The target was Glutaredoxin-C1 from Mesangiospermae.

Target sequence: MSNSNSPSSSSLSMDIDESTETRINRLISEHPVIIFTRSSSCCMCHVMRNLLFTIGVHPTVIQLDDNEIPAVPTTSDHSLTPAAFIGGICIGGLESLVALHVTGHLVPKLVQVGALWN

Starting antibody Fv, numbered sequentially along each chain: VH: QVQLQQSGPRLVRPSQTLSLTCAISGDSISNRDSSSSWIRQSPSRGLEWLGRTTGYYSGDNYYAVSVKSRITVNPDTSRNQFTLQLNSVTPEDTALYYCARNYRDPSTNSRTYYWGQGTLVTVSS VL: QSALTQPASVSGSPGQSITISCTGTSSDIGRFNYVSWYQQHPDKAPKVLLYDVSKRPSGVSSRFSGSKSGNTASLTISGLQAEDQADYHCSSLGLGGRRVFGGGTKLTVL

Modelled complex:
């Protein structure tokens, strides 16, 4: 029942709760296009949503607390929030998403995961 | 045998909401390898894809730009159906409406397409 | 004012091959390979003949084939039969994520 650094045995109800890492990985696998952000009202998140919306995709947007951000499985450079995932693959932030679009790689990825109708 | 049964036809007045239902038999609305769509056809606009739902991913709908401000496509897992709601209709929305499903076999990548019978909707004052 | 241009009509005799063209812009057709073709008989729902330029769904005859060169996609029907008399539509998913359709082609068999 106990871990070396866990709360006391009286925290049994916490063993039922999904860990942050498990929840985030589940969300990534369940949603074709998902954005994790510190604030859903931030400028970069709005631009990312707008780009996808113009293409015809409604991404799932999950706002995370500061304590939850480290659990997002991004690449080695974690300074970028918001972060987008398409088909379980980390795309990165706004700059990466725009680069995929202008090089013609974004639409094919969206088709592959079923976010755009083929 | 997958079959799609549409509810209609409808006469709808301008500014009202057009509602159509597509019932699925032989497959689940939540099938991860299928998507469900509404398509319409009119003499003036030809074929026009309107929107889609996966039924599998909550809130993961996709709508054509031309109607995105007025359309909702909703899955109903308990009744194994999906619906079209198109708000604030005008006579330009008069068309033959089809529901359709697109199944991809994950082992072969081959596609199977299923269509409803069509519902003629007239928007007239 | 269809985004993709198809001939309004084509005709052929039984046994012959015919080709229907579908032309758009680089952004609508040329950039990607997401062209689909539909057959529609009178008073019937469209039937998908081809997707991804040349792929046939299960149950579609190999007499229907497709290709794309630059901004033009083509549907070829070989061994033309009376039941092939129908309307044929093309569509494409382009750079902006927008699916666009042709105006349709009426095929008359003899």
């Amino acid at each position: 029942m106990s871990n070396s650094n866990s709360p006391s045995s009286s925290s049994l109800s916490m063993d039922i709760d999904e860990s942050t890492e498990t929840r985030i990985n589940r969300l990534i696998s369940e949603h074709p296009v998902i954005i994790f952000t510190r604030s859903s009202s931030c400028c970069m998140c709005h631009v990312m949503r707008n780009l996808l919306f113009t293409i015809g995709v409604h991404p799932t947007v999950i706002q995370l607390d500061d304590n939850e951000i480290p659990a997002v499985p991004t690449t080695s450079d974690h300074s970028l929030t918001p972060a987008a995932f398409i088909g379980g693959i980390c795309i990165g932030g706004l700059e990466s998403l725009v680069a995929l679009h202008v090089t013609g790689h974004l639409v094919p990825k969206l088709v592959q995961v079923g976010a755009l109708w083929n | 045998q997958v079959q799609l049964q549409q509810s209609g036809p409808r006469l709808v007045r301008p500014s009202q909401t057009l509602s159509l239902t597509c019932a699925i038999s032989g497959d689940s609305i939540s099938n991860r390898d299928s998507s469900s769509s509404w398509i319409r056809q009119s003499p003036s606009r030809g074929l026009e894809w309107l929107g889609r739902t996966t039924g599998y991913y909550s809130g993961d709908n996709y709508y054509a730009v031309s109607v995105k401000s007025r359309i909702t496509v909703n899955p109903d897992t308990s009744r194994n159906q999906f619906t079209l709601q198109l708000n604030s209709v005008t006579p330009e929305d008069t068309a033959l409406y089809y529901c359709a499903r697109n199944y991809r076999d994950p082992s072969t990548n081959s596609r199977t397409y299923y269509w409803g019978q069509g519902t003629l909707v007239t928007v007239s004052s | 004012q269809s985004a993709l241009t198809q001939p309004a009509s084509v005709s052929g005799s039984p046994g012959q091959s015919i080709t229907i063209s579908c032309t758009g812009t680089s952004s609508d057709i040329g950039r990607f390979n997401y062209v689909s073709w539909y057959q529609q008989h009178p008073d019937k729902a469209p039937k998908v003949l081809l997707y991804d330029v040349s792929k046939r769904p299960s149950g579609v005859s190999s007499r229907f084939s497709g290709s794309k060169s630059g901004n033009t996609a083509s549907l070829t029907i070989s061994g033309l039969q009376a039941e092939d008399q129908a309307d044929y539509h093309c569509s494409s998913l382009g750079l902006g994520g927008r699916r666009v359709f042709g105006g349709g082609t009426k095929l008359t068999v003899l």

All structures and outcomes below were predicted by a model, and none was tested experimentally.

The first candidate carried heavy-chain S36W + light-chain G94A. Ser36 had no stable target contact, and Gly94 only grazed target Val107. Computed binding went up, making this the parent for further edits. Neither new residue engaged the target, but heavy-chain Arg111 gained packing and a hydrogen bond with target Asn118. The benefit may have been indirect, and neither edit could be credited alone.

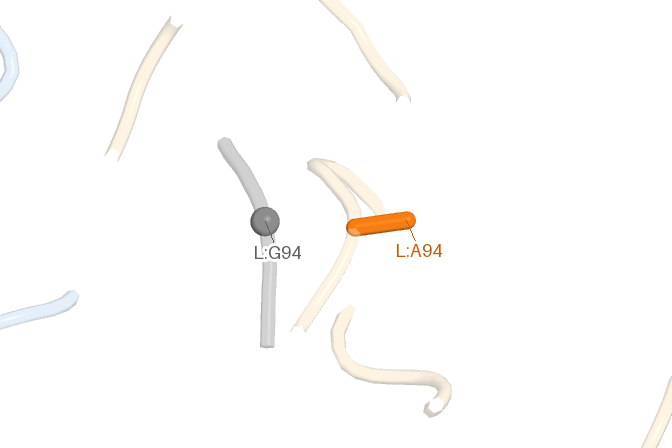
Light-chain G94A is shown with the old side chain gray and the new one orange; target residues, blue in close-ups, were too distant to draw. Throughout, dashed lines are the polar contacts of just the one model drawn; a bond that most other predictions lack is treated as absent in the text.

Light-chain G97K replaced a CDR-L3 glycine that brushed target Ile55. Computed binding fell sharply. No reliable pose emerged, suggesting that a long, charged side chain did not fit beside this hydrophobic residue.

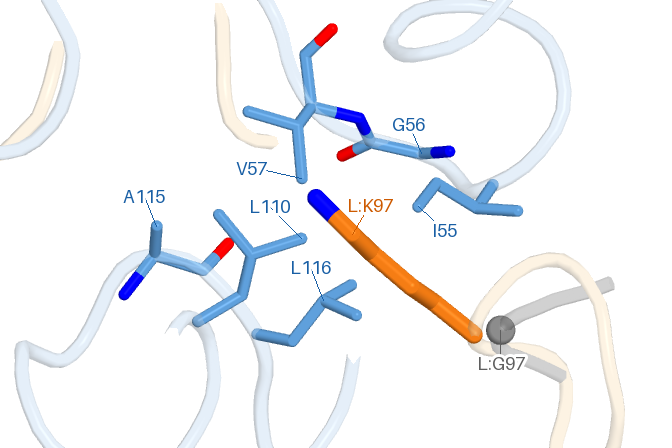
Light-chain G97K is overlaid on the parent's pose near target Ile55, Val57 and Leu116.

Heavy-chain Y56N + light-chain G97Y changed the same glycine and a CDR-H2 tyrosine that rested against target Pro32. Computed binding went down. Tyr97 packed against target Ile55 and Val107, but Asn56 made no lasting contact. The pose shifted, and heavy-chain Arg52 and Thr54 lost their packing on target Trp117, so the added contacts probably did not repay those lost.

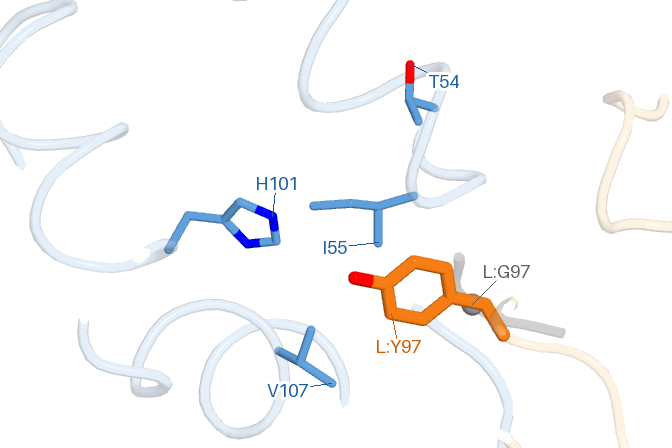
Light-chain G97Y is shown with target Thr54, Ile55, His101 and Val107.

Light-chain G96Q altered the neighboring glycine, which lightly touched target Thr54, Ile55 and Gly56. Computed binding rose, and this candidate became the parent. Gln96 itself only skimmed the target, but heavy-chain Arg32, Tyr57 and Asp60 gained hydrogen bonds to target Glu30, His31 and His58, respectively. Replacing a flexible glycine may have steadied CDR-L3 and helped seat the antibody.

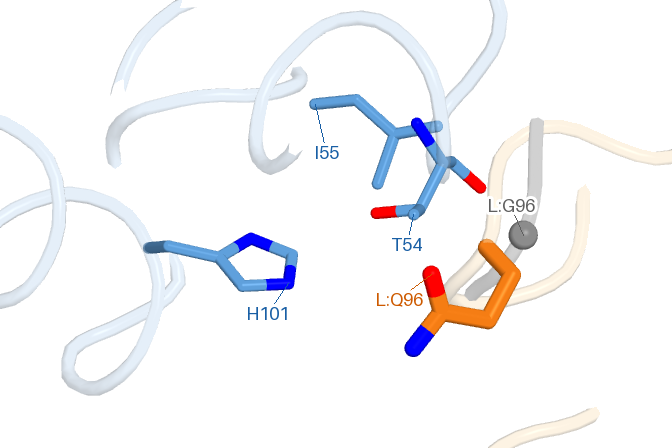
Light-chain G96Q appears beside target Thr54, Ile55 and His101.

Light-chain L93V shortened a CDR-L3 leucine that lay against target Asn118. The result was a large drop in computed binding. Val93 kept that contact, yet heavy-chain Tyr57 lost its hold on target His31 and Pro32. Valine branches closer to the backbone than leucine, which may have disturbed the loop and the wider fit.

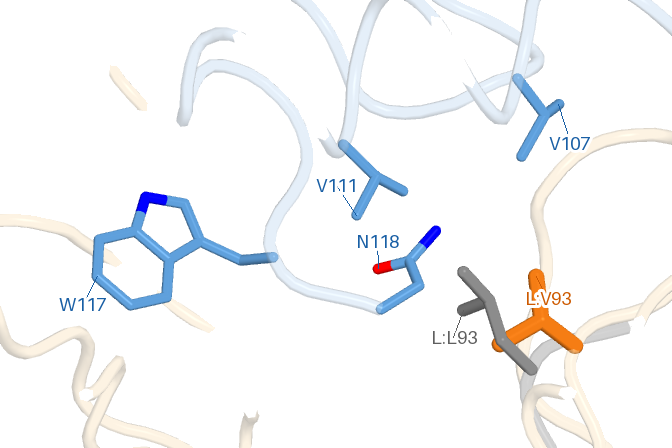
Light-chain L93V is shown with target Val107, Val111, Trp117 and Asn118.

Heavy-chain R32W + S35T changed two CDR-H1 residues: Arg32 hydrogen-bonded to the backbone of target Glu30, and Ser35 sat against target Trp117. Computed binding went far down, and the complex could not be placed with confidence. Losing arginine's polar reach or crowding the target tryptophan with an extra methyl group could have been responsible.

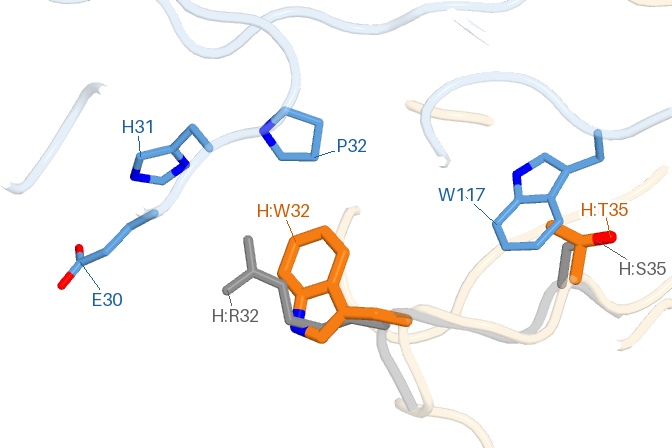
Heavy-chain R32W + S35T is overlaid on the parent's pose near target Glu30, His31, Pro32 and Trp117.

In heavy-chain D33F + N61Q, the old residues made only marginal contact, Asp33 with target Trp117 and Asn61 with target His58. Computed binding went up, and both edits passed into the parent. Phe33 remained marginal and Gln61 had no stable contact. Elsewhere, some hydrogen bonds gave way to others, with heavy-chain Tyr57 reaching target Thr60 and heavy-chain Tyr62 engaging target His58, which suggested an indirect effect.

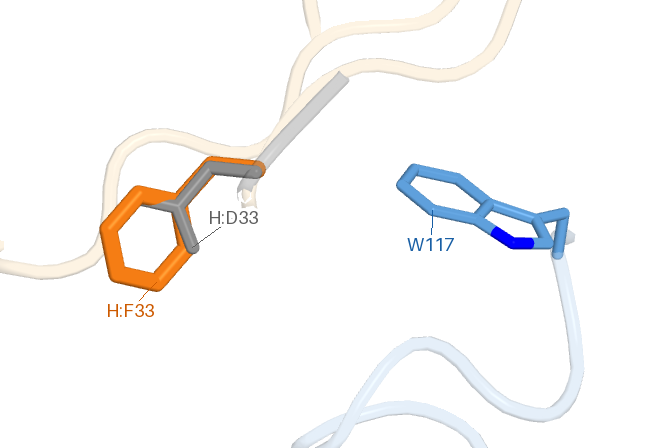
Heavy-chain D33F is shown near target Trp117, with the earlier binder overlaid on the candidate's pose.

Light-chain Y34K + R99Q replaced a CDR-L1 tyrosine that covered target Val107, Val111 and Asn118, and a CDR-L3 arginine that hydrogen-bonded to the backbone of target Trp117 and Asn118. Computed binding dropped steeply, leaving no dependable pose. Lysine probably suited the valines poorly, and glutamine lacked arginine's length and charge, though the two costs could not be separated.

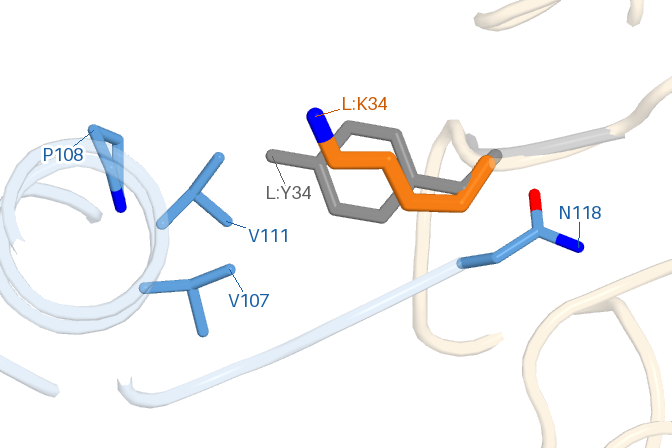
Light-chain Y34K appears with target Val107, Pro108, Val111 and Asn118.

Heavy-chain N102T + light-chain R99E changed that arginine along with a CDR-H3 asparagine, which packed against target Trp117 and bonded to the backbone of target Asn118. Again computed binding went far down, with no trustworthy pose. Asn118 ended the target chain, so its carboxylate may have repelled glutamate, while threonine may have missed the asparagine's hydrogen bond.

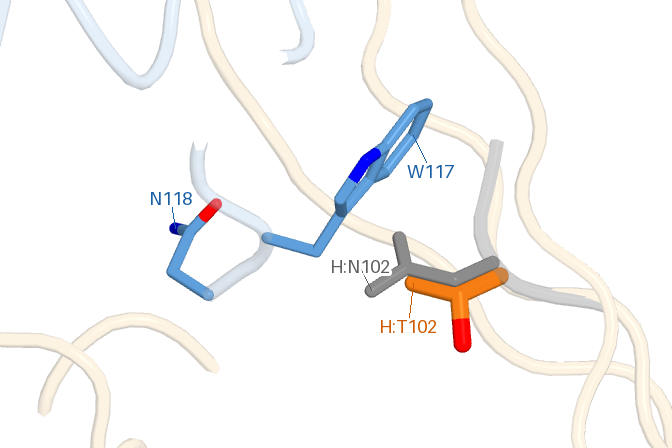
Heavy-chain N102T is overlaid on the parent's pose beside target Trp117 and Asn118.

Light-chain L95P + Q96G edited two residues that, in the current parent, both leaned on target Thr54, with Gln96 adding a backbone-to-backbone hydrogen bond. Computed binding declined. Pro95 and Gly96 only brushed the target, and light-chain Leu93 lost its packing on target Leu116. This agreed with the earlier gain from G96Q, although proline may also have strained the loop.

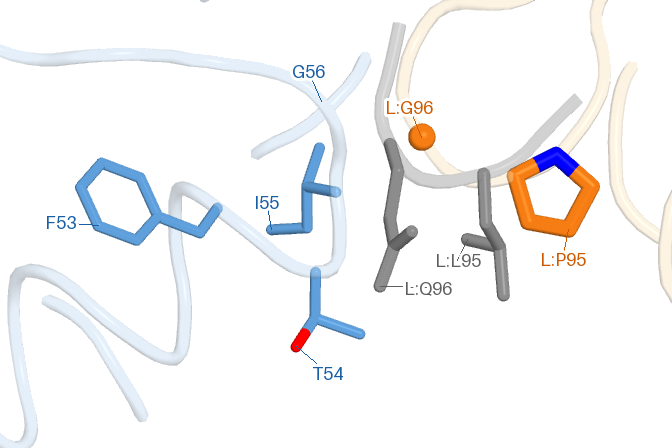
Light-chain L95P + Q96G is shown with target Phe53, Thr54, Ile55 and Gly56.

Heavy-chain S34T + light-chain L93T replaced a serine that grazed target Trp117 and the leucine resting on target Leu116. Computed binding fell a long way. Thr34 stayed peripheral, while Thr93 exchanged the packing for a hydrogen bond to the backbone of target Trp117. As with valine, a short, branched side chain seemed a poor substitute for leucine, though S34T may have contributed.

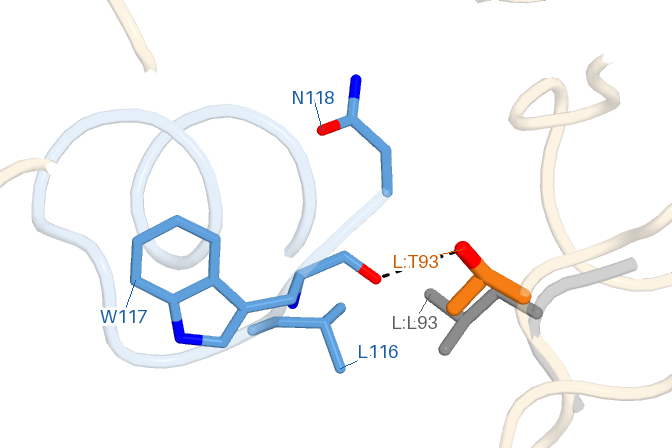
Light-chain L93T appears beside target Leu116, Trp117 and Asn118.

Heavy-chain F33D restored aspartate where phenylalanine just reached target Trp117. With this single edit, computed binding went down. Asp33 touched the target just as faintly, but heavy-chain Tyr62 moved from target His58 to target Thr54 and Ile55. Phe33 therefore mattered in its own right, perhaps by shaping the heavy-chain loops.

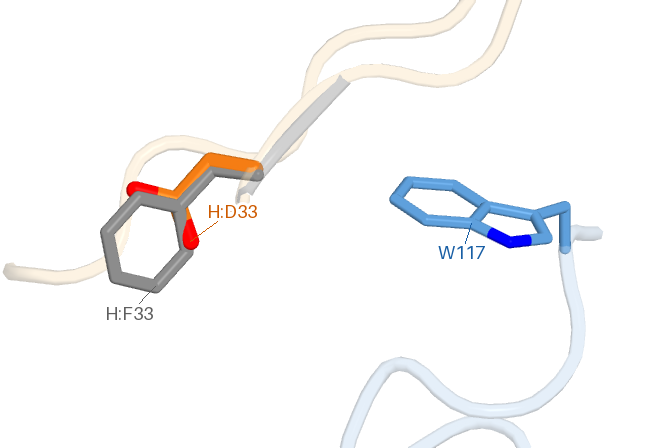
Heavy-chain F33D is shown near target Trp117, with the parent overlaid on the candidate's pose.

Heavy-chain R111A + light-chain L93V removed a CDR-H3 arginine that packed against and hydrogen-bonded to target Asn118, and shortened the leucine on target Leu116. Computed binding plunged, and no convincing pose was found. Because L93V alone had been very costly in an earlier parent, the share owed to R111A remained unclear.

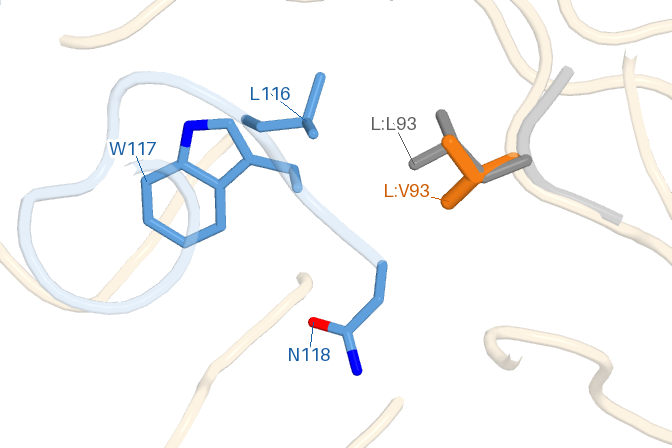
Light-chain L93V is overlaid on the parent's pose near target Leu116, Trp117 and Asn118.

Light-chain G97R replaced the glycine that now skimmed target Ile55 and Gly56. A steep fall in computed binding followed, without a reliable pose. Taken with the lysine and tyrosine candidates, this suggested too little room for a large side chain, especially a positively charged one.

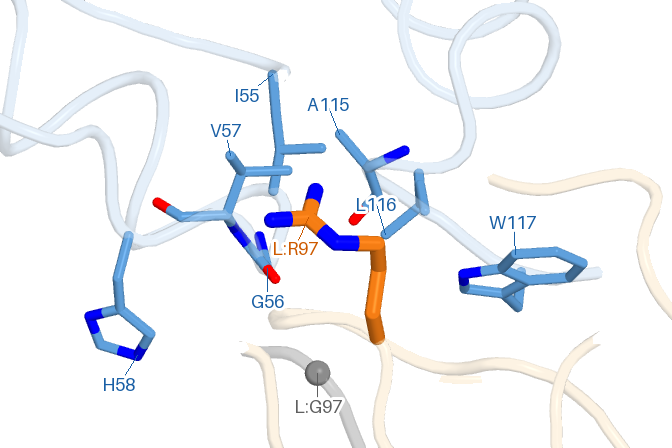
Light-chain G97R is overlaid on the parent's pose among target Ile55, Gly56, Leu116 and Trp117.

The best design carried heavy-chain D33F + S36W + N61Q and light-chain G94A + G96Q, and its computed binding was far above that of the start.

Its sequence: VH: QVQLQQSGPRLVRPSQTLSLTCAISGDSISNRFSSWSWIRQSPSRGLEWLGRTTGYYSGDQYYAVSVKSRITVNPDTSRNQFTLQLNSVTPEDTALYYCARNYRDPSTNSRTYYWGQGTLVTVSS VL: QSALTQPASVSGSPGQSITISCTGTSSDIGRFNYVSWYQQHPDKAPKVLLYDVSKRPSGVSSRFSGSKSGNTASLTISGLQAEDQADYHCSSLALQGRRVFGGGTKLTVL

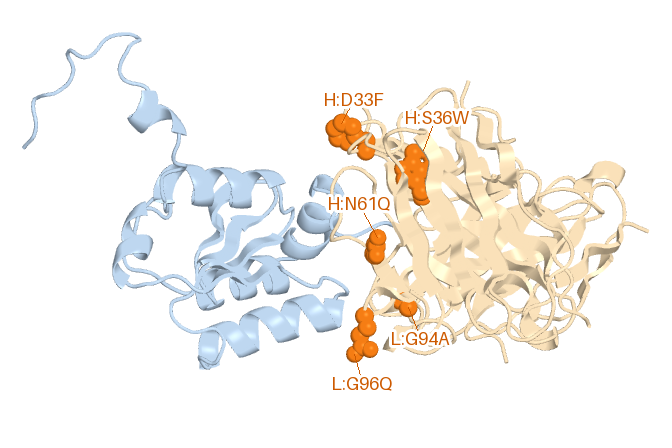
The final complex is shown with the target pale blue, the binder pale orange and side chains that differ from the start as orange spheres.

The predictions favored a binder that enclosed the target's terminal Trp117 and Asn118. Heavy-chain Ser35, Arg52, Thr54, Tyr56 and Asn102 packed around the tryptophan, while polar groups from heavy-chain Asn102, Arg111 and Tyr113 and light-chain Asp52 and Arg99 hydrogen-bonded to the asparagine. Aromatic side chains suited the flanks: light-chain Phe32 and Tyr34 around target Val107, and heavy-chain Tyr57 and Tyr62 at target Pro32 and His58.

The clearest predicted preferences were phenylalanine over aspartate at heavy-chain position 33 and, in the light chain, leucine at 93, glutamine over glycine at 96 and glycine at 97. The predictions argued against short, branched residues at light-chain 93, bulk at light-chain 97 and, on the evidence of paired edits only, giving up light-chain Tyr34 or Arg99.